Side-chain changes in a minibinder directed at a universal stress protein

The target was a universal stress protein from a Chloroflexota bacterium, and the sequence used may represent one domain of it. The site comprised a strand available for backbone pairing, together with the helices and loops around it.

Target sequence: MLKFKRILVPVSGSPSDRDAVALACNVAKASKGKIYVAYVIEVKRELPLDAEIDKEVGQGERILDEAERFAEEIPCTIETDLLQAREAGPALVDEAIERNVDLIIIGVPYRKRFGEFYWGRVPPYILRNAPCQVWICREAISAG

Starting minibinder, 82 residues: MKTYDELLAVLSRLVDADVLERAEEEEDADEGAEYLPPVIVISRNEDGEFMVELGRVRLDEDGDPTDEVYDFNELLDEVLAQ

Computed backbone of the complex, before any changes:
């Protein structure tokens, strides 16, 4: 199905973020869908969930600002969300449910050398628990 | 696929085999056709089982996405038969 109305793009600051955002933007053209780009700050259990973690907030804001700049080049409008949670996976699935998301796009790193692909902790959780289709795209080879 | 462990095993094999790069490099018999980058699509069927597909969205002459999807069923089957 190519009529996605609400697309979630989790970002992490990796090069694949731009490929995932670009794909979401292009897919959304057909349906004039809405795109949500989310970054999650994981807050340690020793701290309150609303702790002021200025360094992590600054990093998250820069990652989301970069996603907005990339979207503007296409052009494409996105909504960004900076979240704080104990675990990013559950927070992203909850975000998808709350926003009635019908597609999650996950970017994976490009790998040139022989080696084991490493999912990280968040993509496996999303794959298991997503309320909707999940697409996996890869980082483009060109001009990184 | 009925279990999450089976899904992860399949996805790991597809990624290890570089199926997304192989799909992007595959030449289409139709001249001039353009596509979005290939994707692995994970969904659930009516029985709750995981479905895995590999495809890319076709673009029209204006560069806009269509609802036509080129599927890579043969490449997918080849990699998973190894």

All structures and binding outcomes described here were predicted by computation, and none was measured experimentally.

In the starting design, the binder's first strand paired with the target's, forming backbone hydrogen bonds from I40 to target I136 and from I42 to target V134. The binder's first helix laid Y4, L11 and V15 across target F117, W119, P124, L127 and R128. From its second helix, L20 met target C137 and R138, and E24 formed a salt bridge with that arginine. Each trial applied several changes to the current lead, the best design up to that point, and was compared with it.

Trial 1 combined D16S, L20V and D67E, and computed binding went down sharply. The shorter valine at position 20 still reached target R138 but no longer C137, and the salt bridge from binder E24 to R138 disappeared. Position 16 had no stable contact in either form, while loop position 67 only grazed the target. A loosened hold by the second helix was a plausible cause.

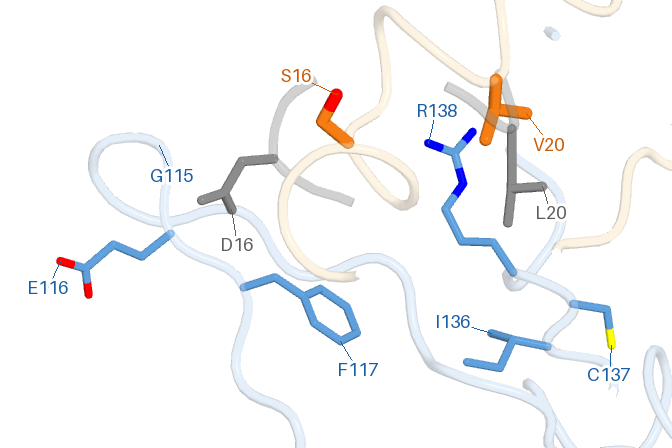
L20V and D16S are shown near target F117, C137 and R138, with old side chains in gray, new ones in orange and target residues in blue. Only one of the repeated predictions is pictured each time, with dashes for its possible hydrogen bonds; the text goes by what most predictions agree on, which may be fewer bonds.

In trial 2, V15Y, I42M and D67M scored far below the starting design. Tyrosine 15 kept target F117 but exchanged W119 for V108, Y110 and R138. Methionine 42 retained its backbone bond and its contact with target L127 while losing the packing against V134 and I136, and methionine 67 settled against target L2 and W135. Although further contacts formed elsewhere, binder L20 again left target C137 and binder E24 lost its salt bridge, perhaps because the bulky tyrosine intruded beside target R138.

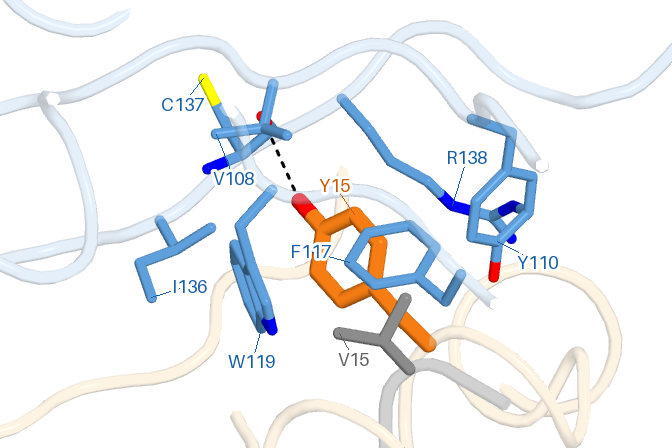
V15Y is shown among target V108, Y110, F117, W119 and R138.

The changes of trial 3, S12A, V19L and E68D, were disfavored by the calculation. Of the original residues, only S12 had touched the target, lightly at W119, and none of the replacements made a lasting contact. Binder Y4 and L11 both lost target L127, and binder V15 lost W119, although L11 gained target I136. This suggested that the first helix had become less well seated.

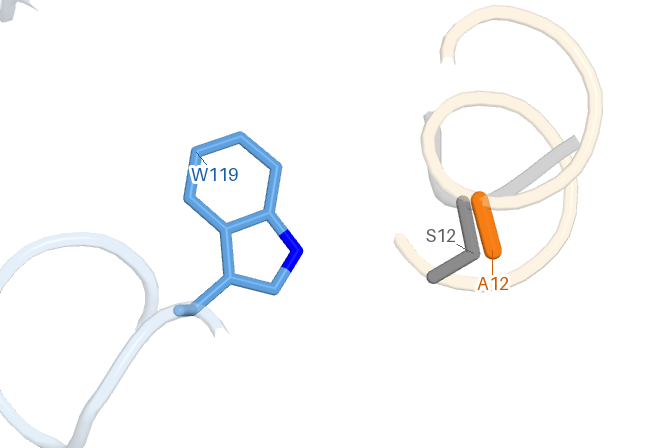
S12A is shown beside target W119.

Trial 4 introduced D16F and R44I, which underperformed in silico. The phenylalanine found no stable partner, and isoleucine could not reproduce the hydrogen bond from binder R44 to the backbone of target R128. Two charged side chains had thus become hydrophobic without finding target surface to cover, and a new salt bridge from binder D18 to target K112 apparently did not compensate.

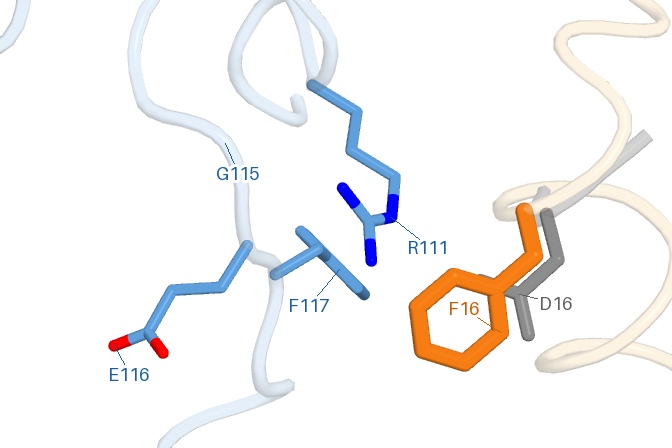
D16F is shown near target R111, G115, E116 and F117.

With V15M and D16E in trial 5, computed binding went up, and this variant became the current lead. Methionine 15 kept the contacts with target F117 and W119, aromatic rings against which its flexible side chain can fit closely. Glutamate 16, one methylene longer than the unengaged aspartate, lay against target E116 and F117 and hydrogen bonded to the F117 backbone. Binder L8 also gained target W119, while binder R44 lost its hydrogen bond. Better reach toward the target loop probably helped, though neither change was tested alone.

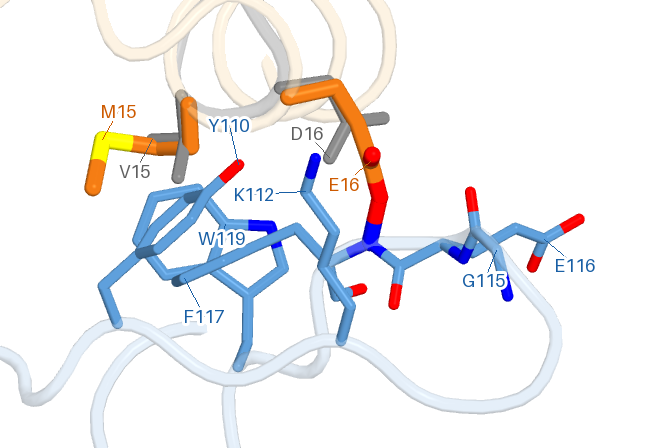
D16E and V15M are shown with target E116, F117 and W119.

Trial 6, E25D with V57F, scored about level with the current lead. Phenylalanine 57, on the second strand, added target W135 to the existing L2 contact, and position 25 stayed out of the interface. Binder M15 and L20 gained target I136, but binder E16 lost its packing against E116 and F117 of the target. The gains and losses may have cancelled, and neither change was kept.

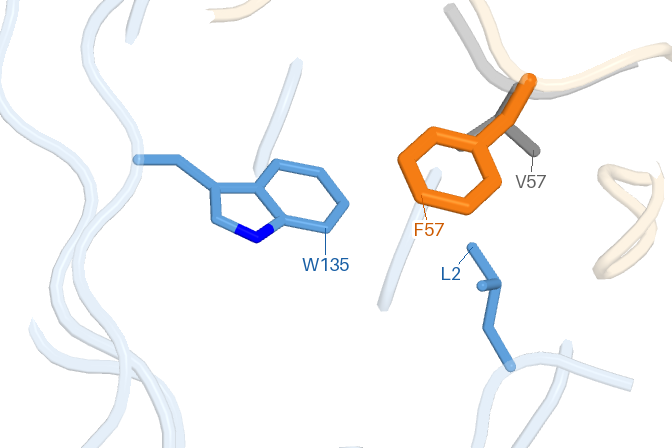
V57F is shown with target L2 and W135.

The calculation strongly disfavored L11W and V39M in trial 7. The binder adopted a different pose, in which position 11 moved from target W119 and L127 to L2, F4 and W135, while position 39 moved from target W135 to W119, L127 and I136. The two positions had roughly traded patches, suggesting that the original arrangement could not accommodate one or both larger side chains.

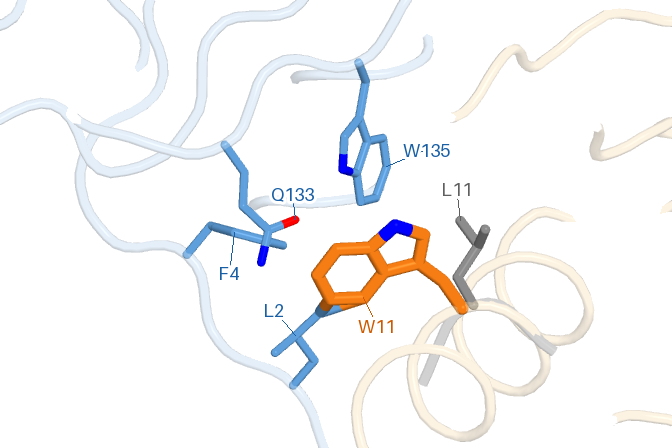
L11W is shown near target L2, F4 and W135, with the old binder laid onto the new pose.

In trial 8, E16M, D18M and S43K left computed binding essentially unchanged and were not carried forward. Methionine 16 lacked the glutamate's hydrogen bond but preserved the packing against target E116 and F117 and added K112. Methionine 18 and lysine 43 made fuller contact with target Y110 and Q133, respectively, while binder D67 lost a hydrogen bond to the backbone of target M1. Length may therefore have mattered more than charge at position 16.

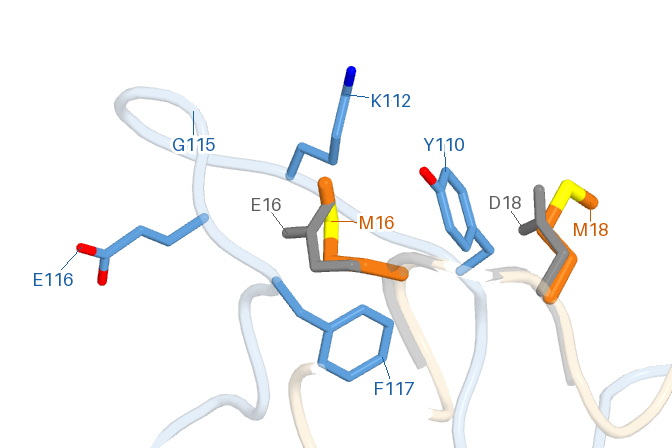
E16M and D18M are shown with target Y110, K112, E116 and F117.

Trial 9 paired L7Q with E16D and scored below the current lead. The polar glutamine gave up a marginal contact with target L127. Aspartate 16 still bonded to the backbone of target F117 and made a backbone hydrogen bond to K112, but it no longer packed against E116 or F117. Hydrogen bonds alone seemed a poor substitute for that packing, although L7Q may also have contributed.

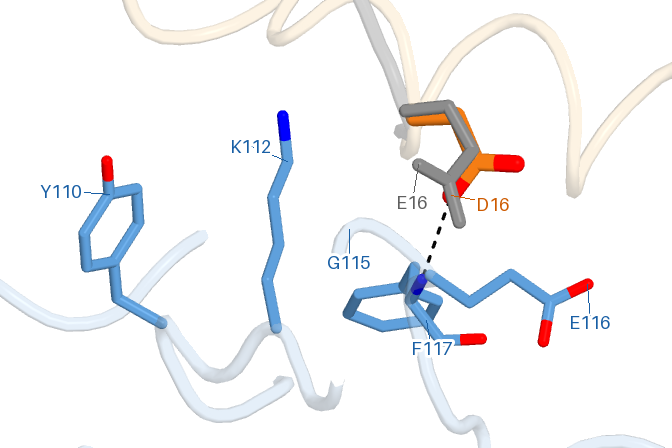
E16D is shown beside target K112, E116 and F117.

Y4F, L8M and A29L, made together in trial 10, outperformed the current lead in silico, and all three were carried forward. Phenylalanine 4 lost the tyrosine's hydrogen bond to the backbone of target P124 but still covered P124, L127 and R128. Whereas leucine 8 had met only target W119, methionine extended to P124 and L127 as well. Position 29 remained unengaged. Elsewhere, binder R44 recovered its bond to target R128, and binder I42 lost its packing against target V134. Fuller coverage of the hydrophobic patch by the first helix was a likely explanation, but the changes were not separated.

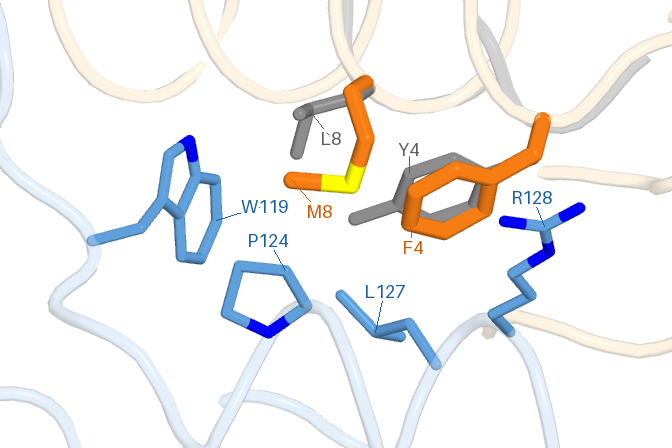
Y4F and L8M are shown against target W119, P124, L127 and R128.

Trial 11 made I42V, E49D and E53Q, and scored on a par with the new lead, which was retained. Valine 42, shorter by one carbon, lost target I136 but kept L127 and the backbone bond to V134. Binder L11 picked up target I136, possibly making up the difference. Positions 49 and 53 on the second strand had no persistent contacts before or after.

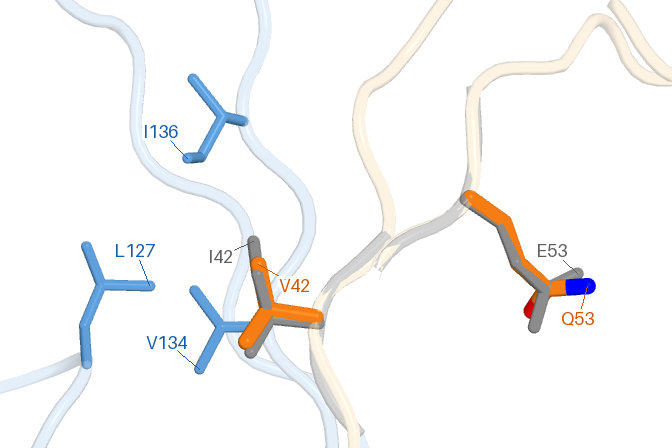
I42V and E53Q are shown with target L127, V134 and I136.

Computed binding went down in trial 12, which combined L11Y and I42M. Tyrosine 11 kept target W119 but left L127 for F117 and I136, and methionine 42 lost target I136. Around them, binder M8 lost target L127, while binder S12 and M15 lost their hydrogen bond and packing, respectively, with target W119. A large ring in the middle of the helix face appeared to displace its neighbors.

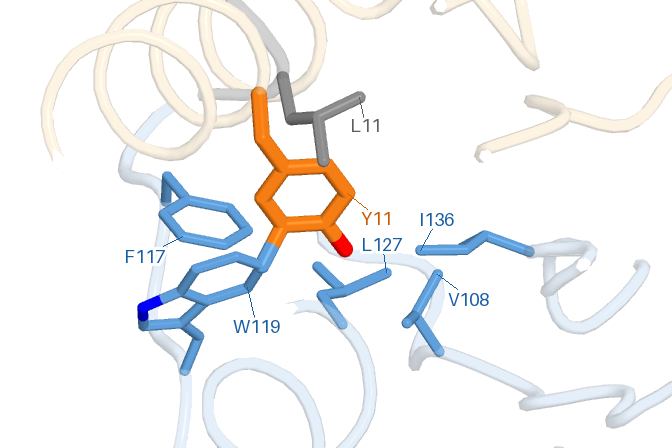
L11Y is shown among target F117, W119, L127 and I136.

In trial 13, I42V and N73A were neither favored nor disfavored by the calculation. Valine again preserved the strand pairing while contact with target I136 passed to binder L11. Position 73, in the third helix, did not engage the target as either residue.

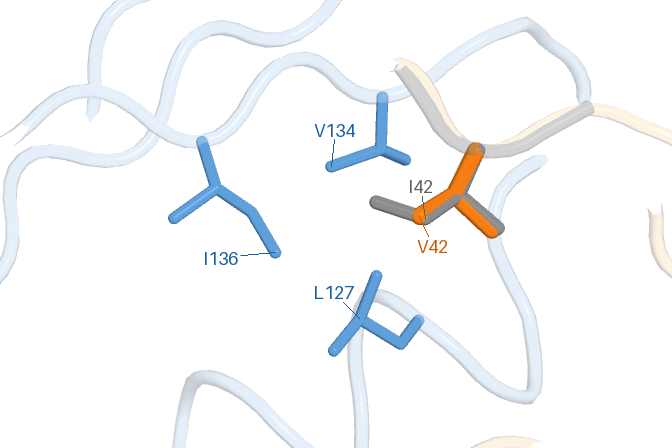
I42V is shown beside target L127, V134 and I136.

Trial 14 joined I42V to D77A, with little effect on computed binding. Binder L11 and I40 both took up target I136 as position 42 released it, and binder V41 lost target Q133. Removing the charge at position 77, also in the third helix, cost no direct contact.

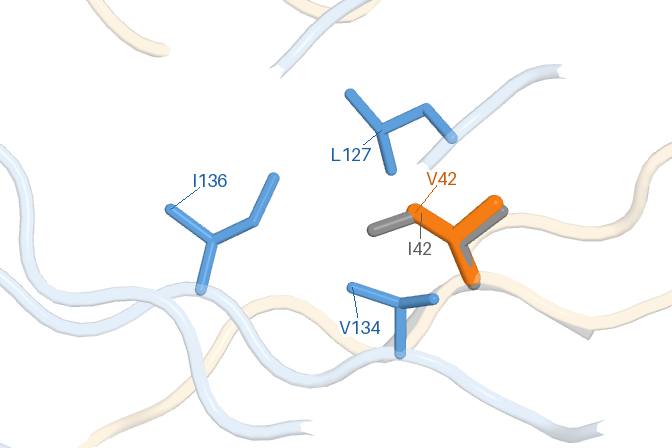
Target L127, V134 and I136 are drawn around I42V.

The variant of trial 15, carrying M8T, V39L and D67Q, underperformed in silico. The short, polar threonine only brushed target W119, where methionine had spanned W119, P124 and L127. Leucine 39 added target L23 to W135, but glutamine 67 gave up the aspartate's hydrogen bond and packing with target M1. Binder L11, E16 and L20 also shed contacts, while V57 and P65 gained some. Thinner packing along the first helix offered one reasonable explanation.

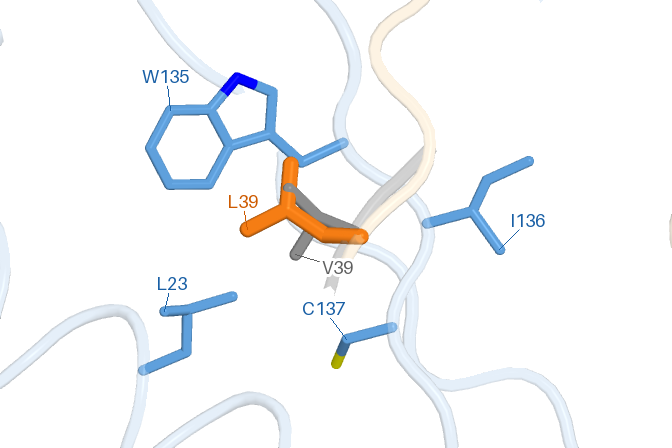
V39L is shown with target L23, W135, I136 and C137.

Trial 16 brought together E24A, L36M and P38E, and computed binding went down steeply. Position 24 had no stable contact in the current lead or the variant, methionine 36 met target L23 and N26 as leucine had, and position 38 still only skimmed target I136 and C137. The contacts did not explain the result. Losing proline's rigidity just before the pairing strand was one untested possibility.

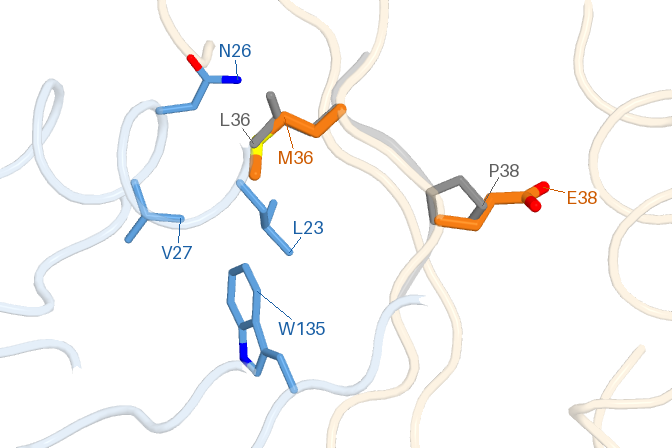
L36M and P38E are shown near target L23, N26, V27 and W135.

I42V and D64N, in trial 17, scored about the same as the current lead. Loop position 64 lay at the fringe of target K29 whether charged or neutral. Valine 42 once more released target I136, which binder L11 and I40 then contacted.

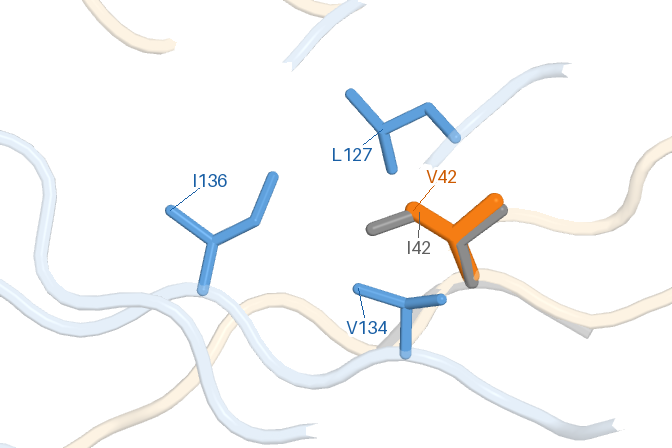
The I42V change is shown with target L127, V134 and I136.

Trial 18 combined I42V with L76M and roughly matched the current lead in silico. Position 76 stayed clear of the target, and valine kept target L127 and the bond to V134. This time no other residue gained target I136, suggesting that the isoleucine's contact there was dispensable even without compensation.

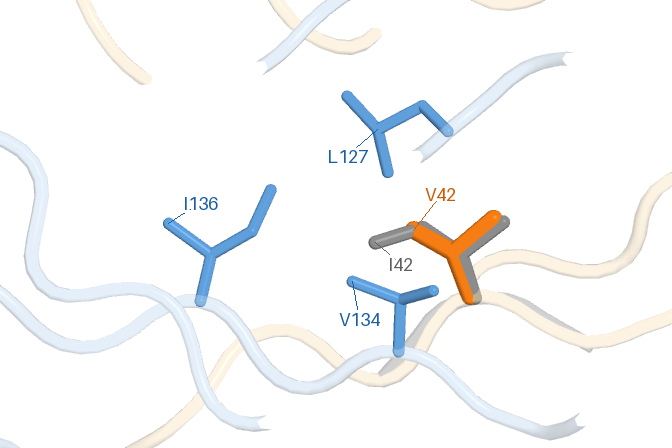
I42V is shown in close-up near target L127, V134 and I136.

In trial 19, L11K, E16D and V39I scored far below the current lead. The binder could not be placed reliably, so no new contacts could be assigned. In the lead, L11 had rested on target W119 and L127, E16 on the target loop from G115 to F117, and V39 on target W135. Burying a lysine charge in the hydrophobic patch would be expected to be costly, though the other changes may have shared the blame.

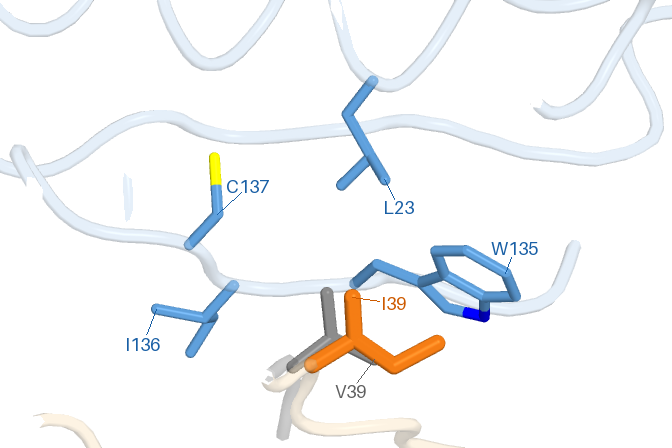
V39I is shown near target L23, W135, I136 and C137, with the variant laid onto the earlier design's pose.

The best design overall was that of trial 10, which carried Y4F, L8M, V15M, D16E and A29L. It scored above the starting design, and its interface was predicted with confidence.

Final sequence: MKTFDELMAVLSRLMEADVLERAEEEEDLDEGAEYLPPVIVISRNEDGEFMVELGRVRLDEDGDPTDEVYDFNELLDEVLAQ

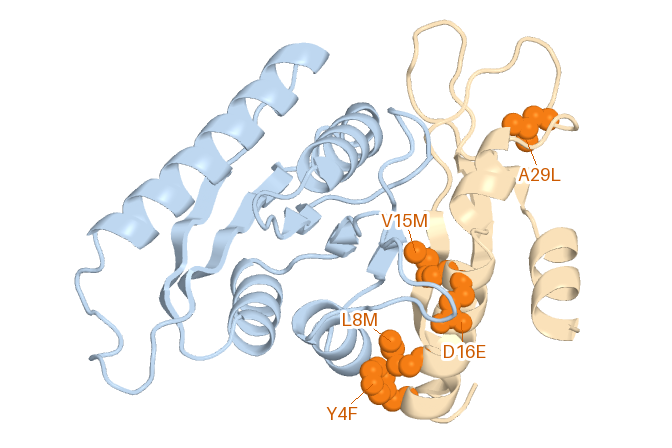
The whole final complex is shown with the target in pale blue, the binder in pale orange and the side chains that differ from the start as orange spheres.

Taken together, the predictions favored a binder that paired with the target strand and covered the adjacent hydrophobic patch with a helix, although every preference was inferred from changes made in groups. On the helix, the favored set was phenylalanine at position 4 against target P124, L127 and R128, flexible methionines at 8 and 15 around target W119, and leucine at 11 between them, with S12 hydrogen bonding to the same tryptophan. Position 16 was best served by a long, unbranched side chain able to lie along target E116 and F117, either glutamate or, apparently as well, methionine. On the strand, binder I40 and I42 supplied the backbone bonds, with isoleucine or valine acceptable at 42, while valines at 39 and 41 rested on target W135. At the periphery, binder D18, L20, R44 and D67 engaged target R138, C137, R128 and M1, respectively.

The calculation disfavored variants with an aromatic or charged residue at binder position 11, threonine at 8, tyrosine at 15, a larger residue than valine at 39 or methionine at 42. It also disfavored those that shortened L20 or altered E24 together with the loop before the first strand. Changes in the binder's second strand and third helix brought no evident gain, and new contacts generally failed to raise predicted binding when they came at the expense of packing by the first helix.